Client: Which surface of the target does the binder cover?

Consultant: It covers a helical stretch near the C-terminus, mixing glutamates with hydrophobic side chains, and a neighbouring, largely charged patch near the N-terminus. The target is a bacterial transcriptional regulator of the BadM/Rrf2 family. Every structure and binding outcome here comes from prediction rather than measurement.

Client: The target sequence is MKIATKTRYAMRVMIDLAARVDEGCVPLKDVADRQGISKKYLEQVVSPLVSSGLLNVTRGHRGGYKLTRTPSEITCADIVSATENGLELLDCLSGDITCERESFCISQDIWGGLERAMTDYLKSITLQDILDREEEDGLKLQRRILGEEA

The starting minibinder is GKAEERIIKRMERMIRIIKKKLKFLKELLKKKKGGEKISKEEMELARAYARIGKRKLFWMEREAKKYPAAKKKAKIYKKLFKEFKRLYEELKQ

Backbone model:
Amino acid sequence: MKIATKTRYAMRVMIDLAARVDEGCVPLKDVADRQGISKKYLEQVVSPLVSSGLLNVTRGHRGGYKLTRTPSEITCADIVSATENGLELLDCLSGDITCERESFCISQDIWGGLERAMTDYLKSITLQDILDREEEDGLKLQRRILGEEA
Amino acid sequence: GKAEERIIKRMERMIRIIKKKLKFLKELLKKKKGGEKISKEEMELARAYARIGKRKLFWMEREAKKYPAAKKKAKIYKKLFKEFKRLYEELKQ
Repeated sequence: MKIATKTRYAMRVMIDLAARVDEGCVPLKDVADRQGISKKYLEQVVSPLVSSGLLNVTRGHRGGYKLTRTPSEITCADIVSATENGLELLDCLSGDITCERESFCISQDIWGGLERAMTDYLKSITLQDILDREEEDGLKLQRRILGEEA
Repeated sequence: GKAEERIIKRMERMIRIIKKKLKFLKELLKKKKGGEKISKEEMELARAYARIGKRKLFWMEREAKKYPAAKKKAKIYKKLFKEFKRLYEELKQ
């Protein structure tokens, strides 16, 4: 199983904007520069985030993108759902593919359970949780640098 | 209430943490004045701390408008972050 490139960058964009809620609207060029990708590609990344209601865009010379909700109100599941055609990570679980074998149907119960577990996990993580983990990692690094580790 | 008490406790933790970050910057400046170069990893961490501090000051000032008891904590944090920014600009030179 692979997470699409667009989804990986969507996560990066959302984390970047969550870290900058104090700045209001953030120009897409600034996000593109920090993330090391072209602005043109990033426009494709943010489009589903806007249409799903996760981002607002304001046009004009002071325009840009901002979160529609606080980082504590946005989950990883929200982001993945907006950029992966839903949370269907396995084609056979979509219901569009007919399963004609009983043993194949039994294995779909296992894959369905996996999909639910992945969905529940992604729902349990907010953007605020990610920001907090990044700060904690920084404090651990500081202790290592200063020779203060136990 | 409980909500206000939780906000104040969070502010106190944030003040303790920024004091640790200030100590880090002071150690880096001491190292630099002693002739040692600041590593890329050290500068990246200092930059991350500056970003976080700006975001947290925004949160502090917002909560101070909601809860008068929070105003004192927000002022303390603002003073500490102003010192952090001064040291950080010095470190970048």

How do they fit together?

Consultant: On the binder's first helix, Ile17, Lys21 and Phe24 cover the target's Leu139, Gln142, Ile145 and Leu146. On its second, Leu45 and Tyr49 lie over the target's Gly138 and Gln142, while Arg51 and Arg55 reach the patch around target Ala19. Each step alters the binder and is compared with the working design, the best so far.

Client: What happens with Glu41 to Phe, Glu42 to Ser and Arg51 to Tyr?

Consultant: The variant ranks far lower, with no reliable pose. The glutamates originally rest against target Leu141 and Ile145. Arg51 forms salt bridges with target Asp22 and Glu23, which neutral tyrosine cannot replace, though the blame may be shared.

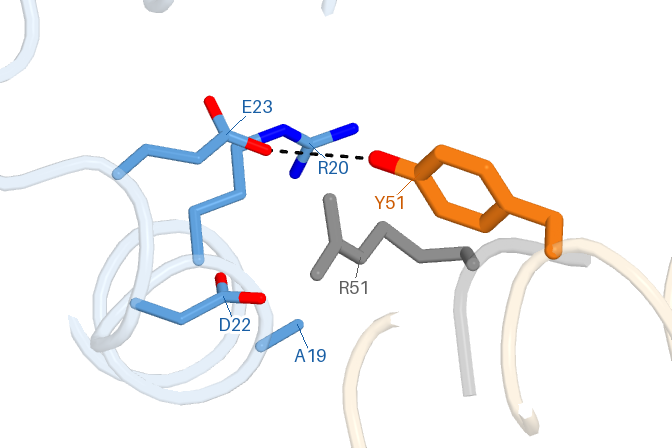
Arg51 to Tyr beside target Ala19, Arg20, Asp22 and Glu23, with the old side chain gray, the new orange and the target blue. Each close-up shows one of several predicted models, with close polar atoms joined by dashes; some don't hold up in repeat predictions, and the text doesn't count them.

Client: And Lys20 to Arg, Leu45 to Gln and Arg51 to Lys?

Consultant: Predicted affinity falls sharply, and the binder's placement becomes uncertain. Both charges survive, but lysine offers fewer hydrogen-bonding options than Arg51. Glutamine also brings a polar group to where Leu45 covers target Gly138, Leu141 and Gln142.

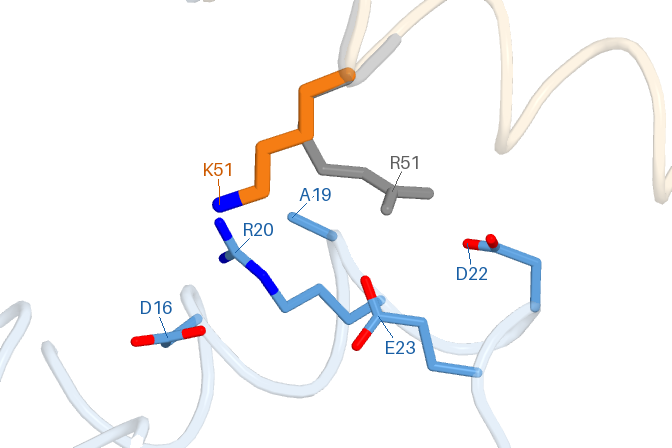
Arg51 to Lys, overlaid on the earlier pose near target Asp22 and Glu23.

Client: What about Leu45 to Phe, Ile52 to Leu and Phe58 to Leu?

Consultant: These are expected to hurt badly, leaving no dependable pose. All remain hydrophobic, so shape may matter. A ring could crowd target Gly138, while the leucines could fit differently against target Glu135 and Asp22.

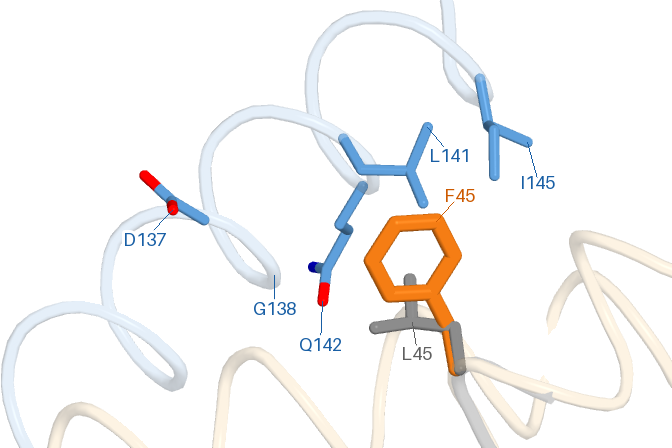
Leu45 to Phe, overlaid on the earlier pose by target Gly138, Leu141 and Gln142.

Client: Suppose we take Arg51 to His, Lys54 to Arg and Phe58 to Met?

Consultant: That ranks much lower, with no credible docking. Lys54 only grazes target Asp22 and Glu23. Short, mostly neutral histidine probably cannot bridge to them as Arg51 does, and the ring against target Asp22 goes too.

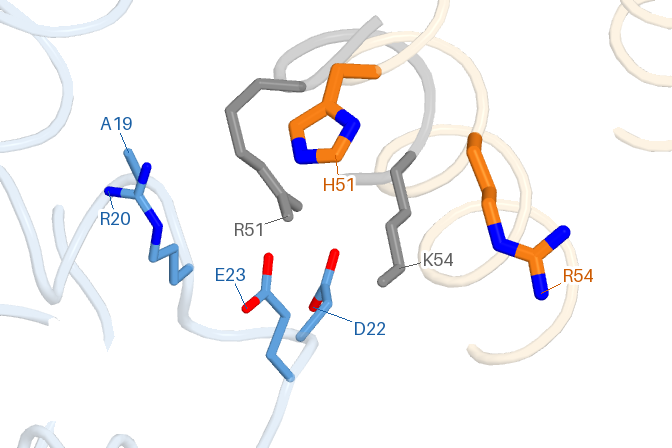
Arg51 to His and Lys54 to Arg near target Asp22 and Glu23.

Client: How about Lys2 to Arg, Ala48 to Phe and Phe58 to Tyr?

Consultant: Predicted affinity rises, and this becomes the working design. Phe48 lies against target Glu134 and Glu135, where alanine makes no lasting contact. Tyr58 keeps target Asp22 and adds Val21, and Tyr49 now packs against target Gly138. Position 2 stays clear, so broader coverage by the rings is the likely benefit, though neither is tested alone.

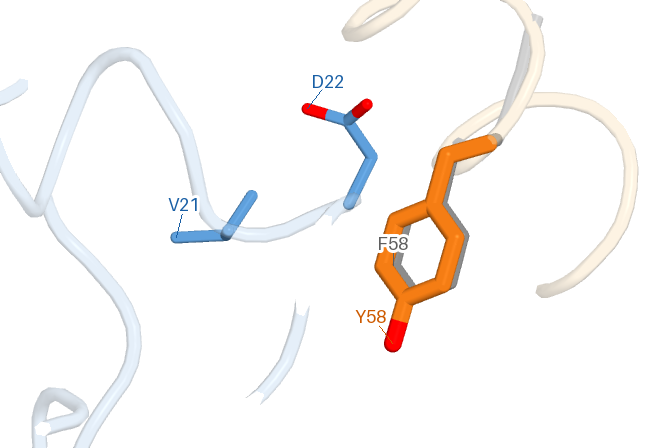
Phe58 to Tyr beside target Val21 and Asp22.

Client: From there, Lys20 to His, Phe48 to Trp and Arg55 to Asn?

Consultant: The combination is predicted to be very damaging, and no trustworthy pose emerges. Asparagine may be too short to replace Arg55, which hydrogen-bonds to the target's Ala19 backbone and lies against its Val21. Tryptophan could also overfill Phe48's place.

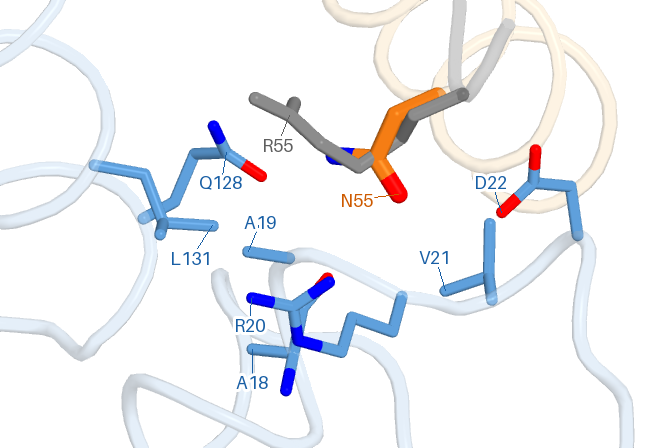
Arg55 to Asn near target Ala19, Val21 and Leu131.

Client: What of Phe24 to Met, Leu45 to Val and Lys56 to Arg?

Consultant: It ranks far lower, without a convincing pose. Methionine lacks the flat face that Phe24 lays on target Gln142, Ile145 and Leu146, and valine may fall short of target Leu141. Arginine keeps the charge that pairs Lys56 with target Glu135.

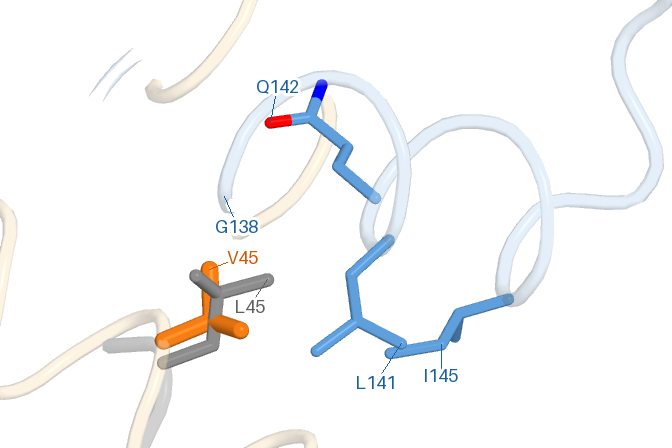
Leu45 to Val, overlaid on the earlier pose by target Gly138 and Leu141.

Client: And Lys21 to Gln with Tyr49 to Asn?

Consultant: Predicted affinity drops steeply. Gln21 gives up the salt bridge to target Glu135 and the packing on target Leu139. Asn49 still hydrogen-bonds to target Gln142, but loses the ring's packing and its bond to the target's Gly138 backbone.

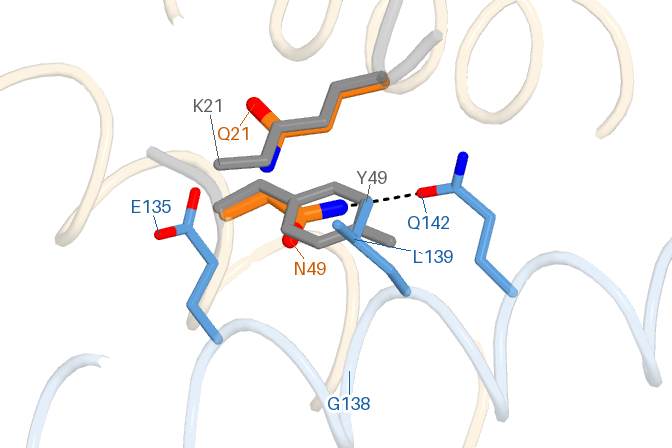
Tyr49 to Asn and Lys21 to Gln near target Glu135, Gly138 and Gln142.

Client: What do Lys21 to Phe, Lys23 to Tyr and Tyr58 to Gln do?

Consultant: They are expected to hurt. Phe21 keeps target Leu139 but cannot pair with Glu135. Tyr23 trades a salt bridge to target Glu148 for a hydrogen bond and packing that extends to Leu146. Gln58 loses target Val21, and Arg51 loses its salt bridges. A new bridge from binder Arg13 to target Glu135 apparently cannot compensate.

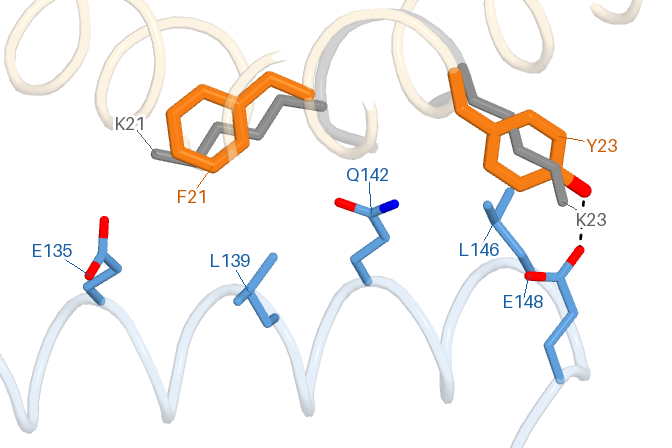
Lys21 to Phe and Lys23 to Tyr near target Leu139, Leu146 and Glu148.

Client: Next, Glu27 to Asp and Tyr49 to Leu?

Consultant: This pair ranks much lower. The shorter Asp27 leaves target Leu146, and Leu49 cannot make tyrosine's hydrogen bonds. The binder shifts, gaining a bridge from Glu41 to target Arg144 but losing Lys21's to target Glu135.

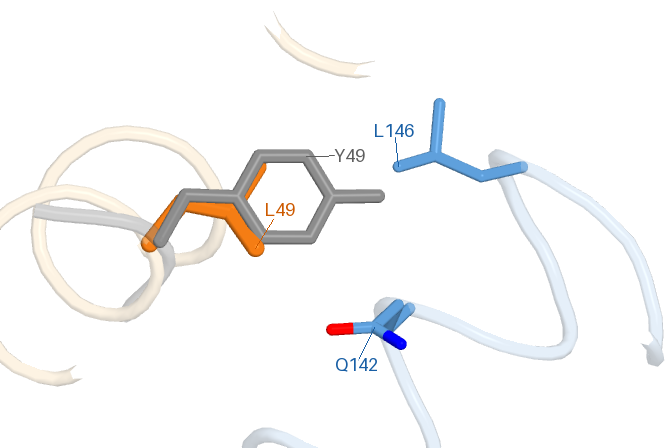
Tyr49 to Leu near target Gln142 and Leu146, with the old binder overlaid on the new pose.

Client: What if Lys21 to Gln and Tyr49 to Asn come with Lys33 to Arg?

Consultant: Predicted affinity falls, though less than with the pair alone. Gln21 and Asn49 shed the same contacts, and Arg55 loses its bond to target Ala19. Position 33 stays off the target, so the milder loss has no clear explanation.

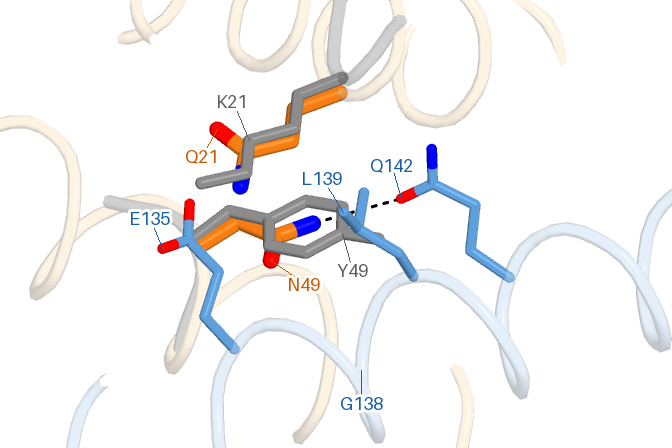
Tyr49 to Asn and Lys21 to Gln beside target Glu135, Leu139 and Gln142.

Client: And Glu41 to Arg with Tyr49 to Arg?

Consultant: They are predicted to be severely damaging, with the pose unresolved. Both put positive charge on largely uncharged surface, around target Leu141 and Gly138, which may be costly to bury.

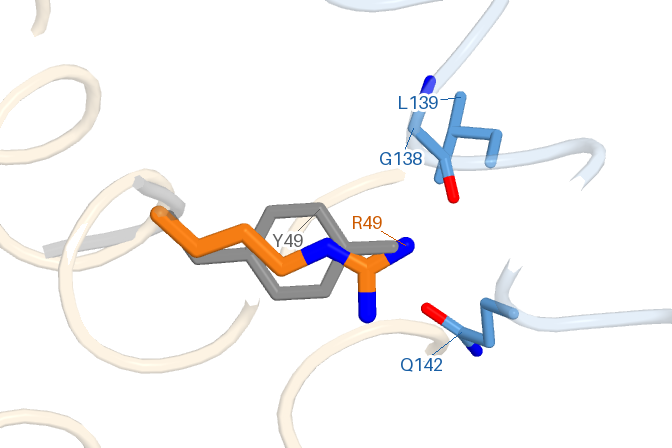
Tyr49 to Arg, overlaid on the earlier pose by target Gly138, Leu139 and Gln142.

Client: How do Arg10 to Ala, Tyr49 to Asn and Lys56 to His fare?

Consultant: They are predicted to be tolerated, ranking about level, so the working design stays. Yet salt bridges to target Asp132 and Glu135 disappear, and Asn49 merely brushes target Gln142. Tyr49 is therefore not indispensable, and losing Lys21 may matter more in the earlier asparagine variants.

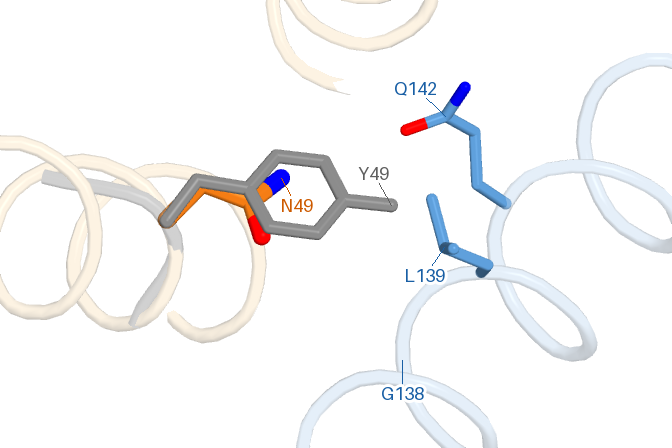
Tyr49 to Asn near target Gly138, Leu139 and Gln142.

Client: Then Arg10 to Leu and Lys56 to Val?

Consultant: That ranks far lower and yields no reliable pose. The previous step gives up the same salt bridges, so their loss alone cannot explain it. Perhaps these hydrophobic side chains suit the acidic surroundings poorly.

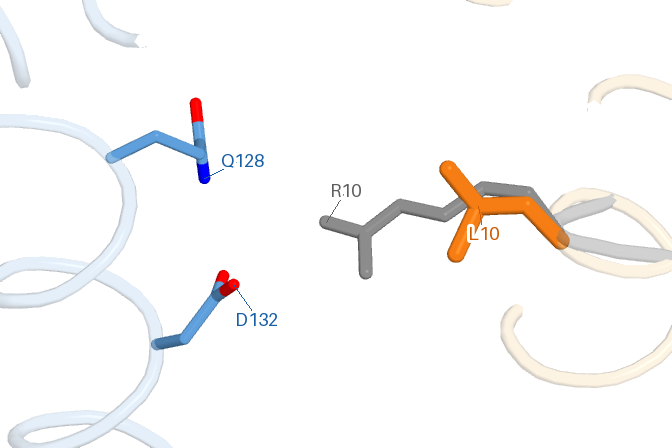
Arg10 to Leu, overlaid on the earlier pose near target Gln128 and Asp132.

Client: What about Ala50 to His and Ile52 to Val?

Consultant: These are expected to help, and both enter the working design. Position 50 has no lasting target contact either way, and Val52 only skims target Glu135, where isoleucine packs. The contacts leave the gain unexplained.

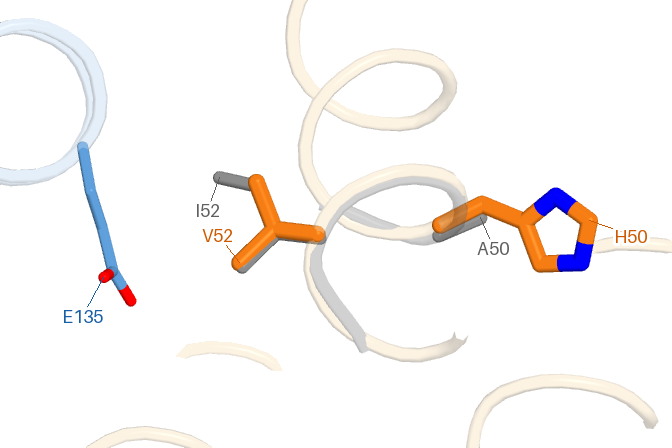
Ile52 to Val and Ala50 to His, with target Glu135.

Client: Now Arg10 to Lys, Phe24 to Thr and Phe48 to Lys?

Consultant: Predicted affinity falls a long way, and the placement is unreliable. Arg10 by now only grazes target Gln128. The likelier cost is removing the rings that cover target Ile145 and Leu146, and Glu134 and Glu135.

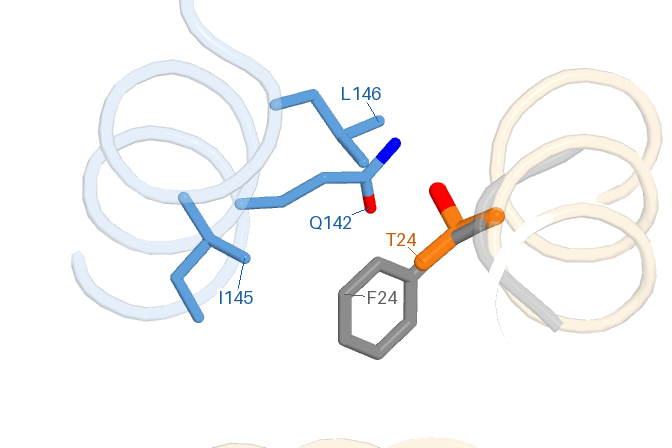
Phe24 to Thr, overlaid on the earlier pose by target Gln142, Ile145 and Leu146.

Client: And Lys20 to Arg, Trp59 to Tyr and Leu91 to Ile?

Consultant: The variant ranks lower. Arg20 keeps the backbone hydrogen bond to target Gln142 and adds packing on Leu139, but approaches target Arg143, where like charges may repel. Positions 59 and 91 stay off the interface, though they could affect the fold.

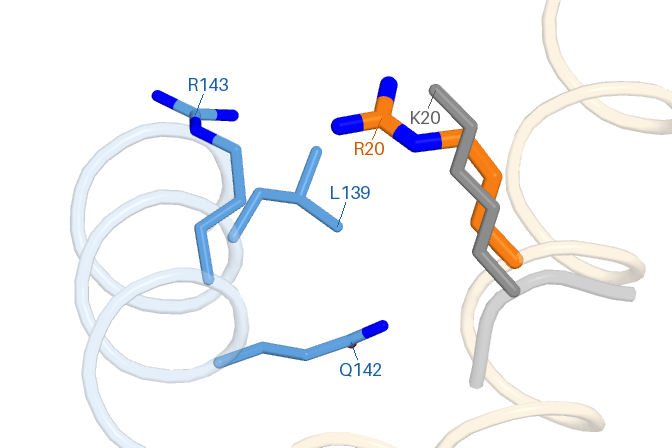
Lys20 to Arg near target Leu139, Gln142 and Arg143.

Client: Which design comes out best overall?

Consultant: It carries Lys2 to Arg, Ala48 to Phe, Ala50 to His, Ile52 to Val and Phe58 to Tyr. It ranks far higher than the start, with a confidently predicted interface.

Its sequence is GRAEERIIKRMERMIRIIKKKLKFLKELLKKKKGGEKISKEEMELARFYHRVGKRKLYWMEREAKKYPAAKKKAKIYKKLFKEFKRLYEELKQ

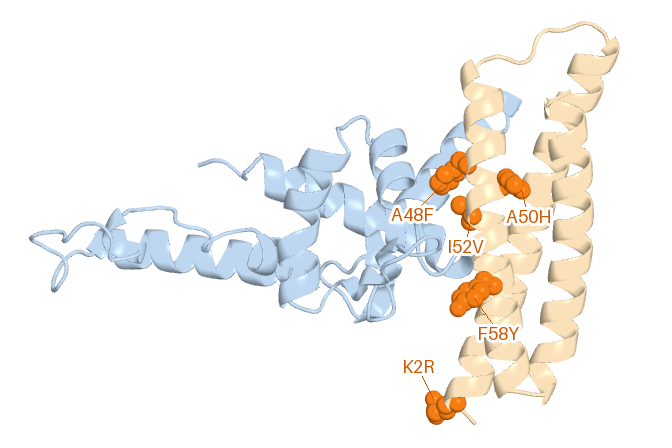
The final complex, with the target pale blue, the binder pale orange and substituted side chains as orange spheres.

Client: So what does this target want from a binder?

Consultant: The predictions favor hydrophobic cover along its C-terminal helix: Ile17 on target Leu139, Phe24 on target Ile145 and Leu146, Leu45 over target Gly138, and Phe48 against target Glu134 and Glu135. They favor long, positive side chains nearby, with Lys21 pairing with target Glu135, Arg51 with target Asp22 and Glu23, and Arg55 reaching the target's Ala19 backbone. Tyr58 suits target Val21 and Asp22. Tyr49 and Lys56 make plausible contacts but are replaceable in one combination.

They disfavor resizing Leu45, removing the rings at 24 and 48, replacing Lys21 or Arg51, and bringing arginine close to target Arg143. Since substitutions always come in groups, each preference remains an inference.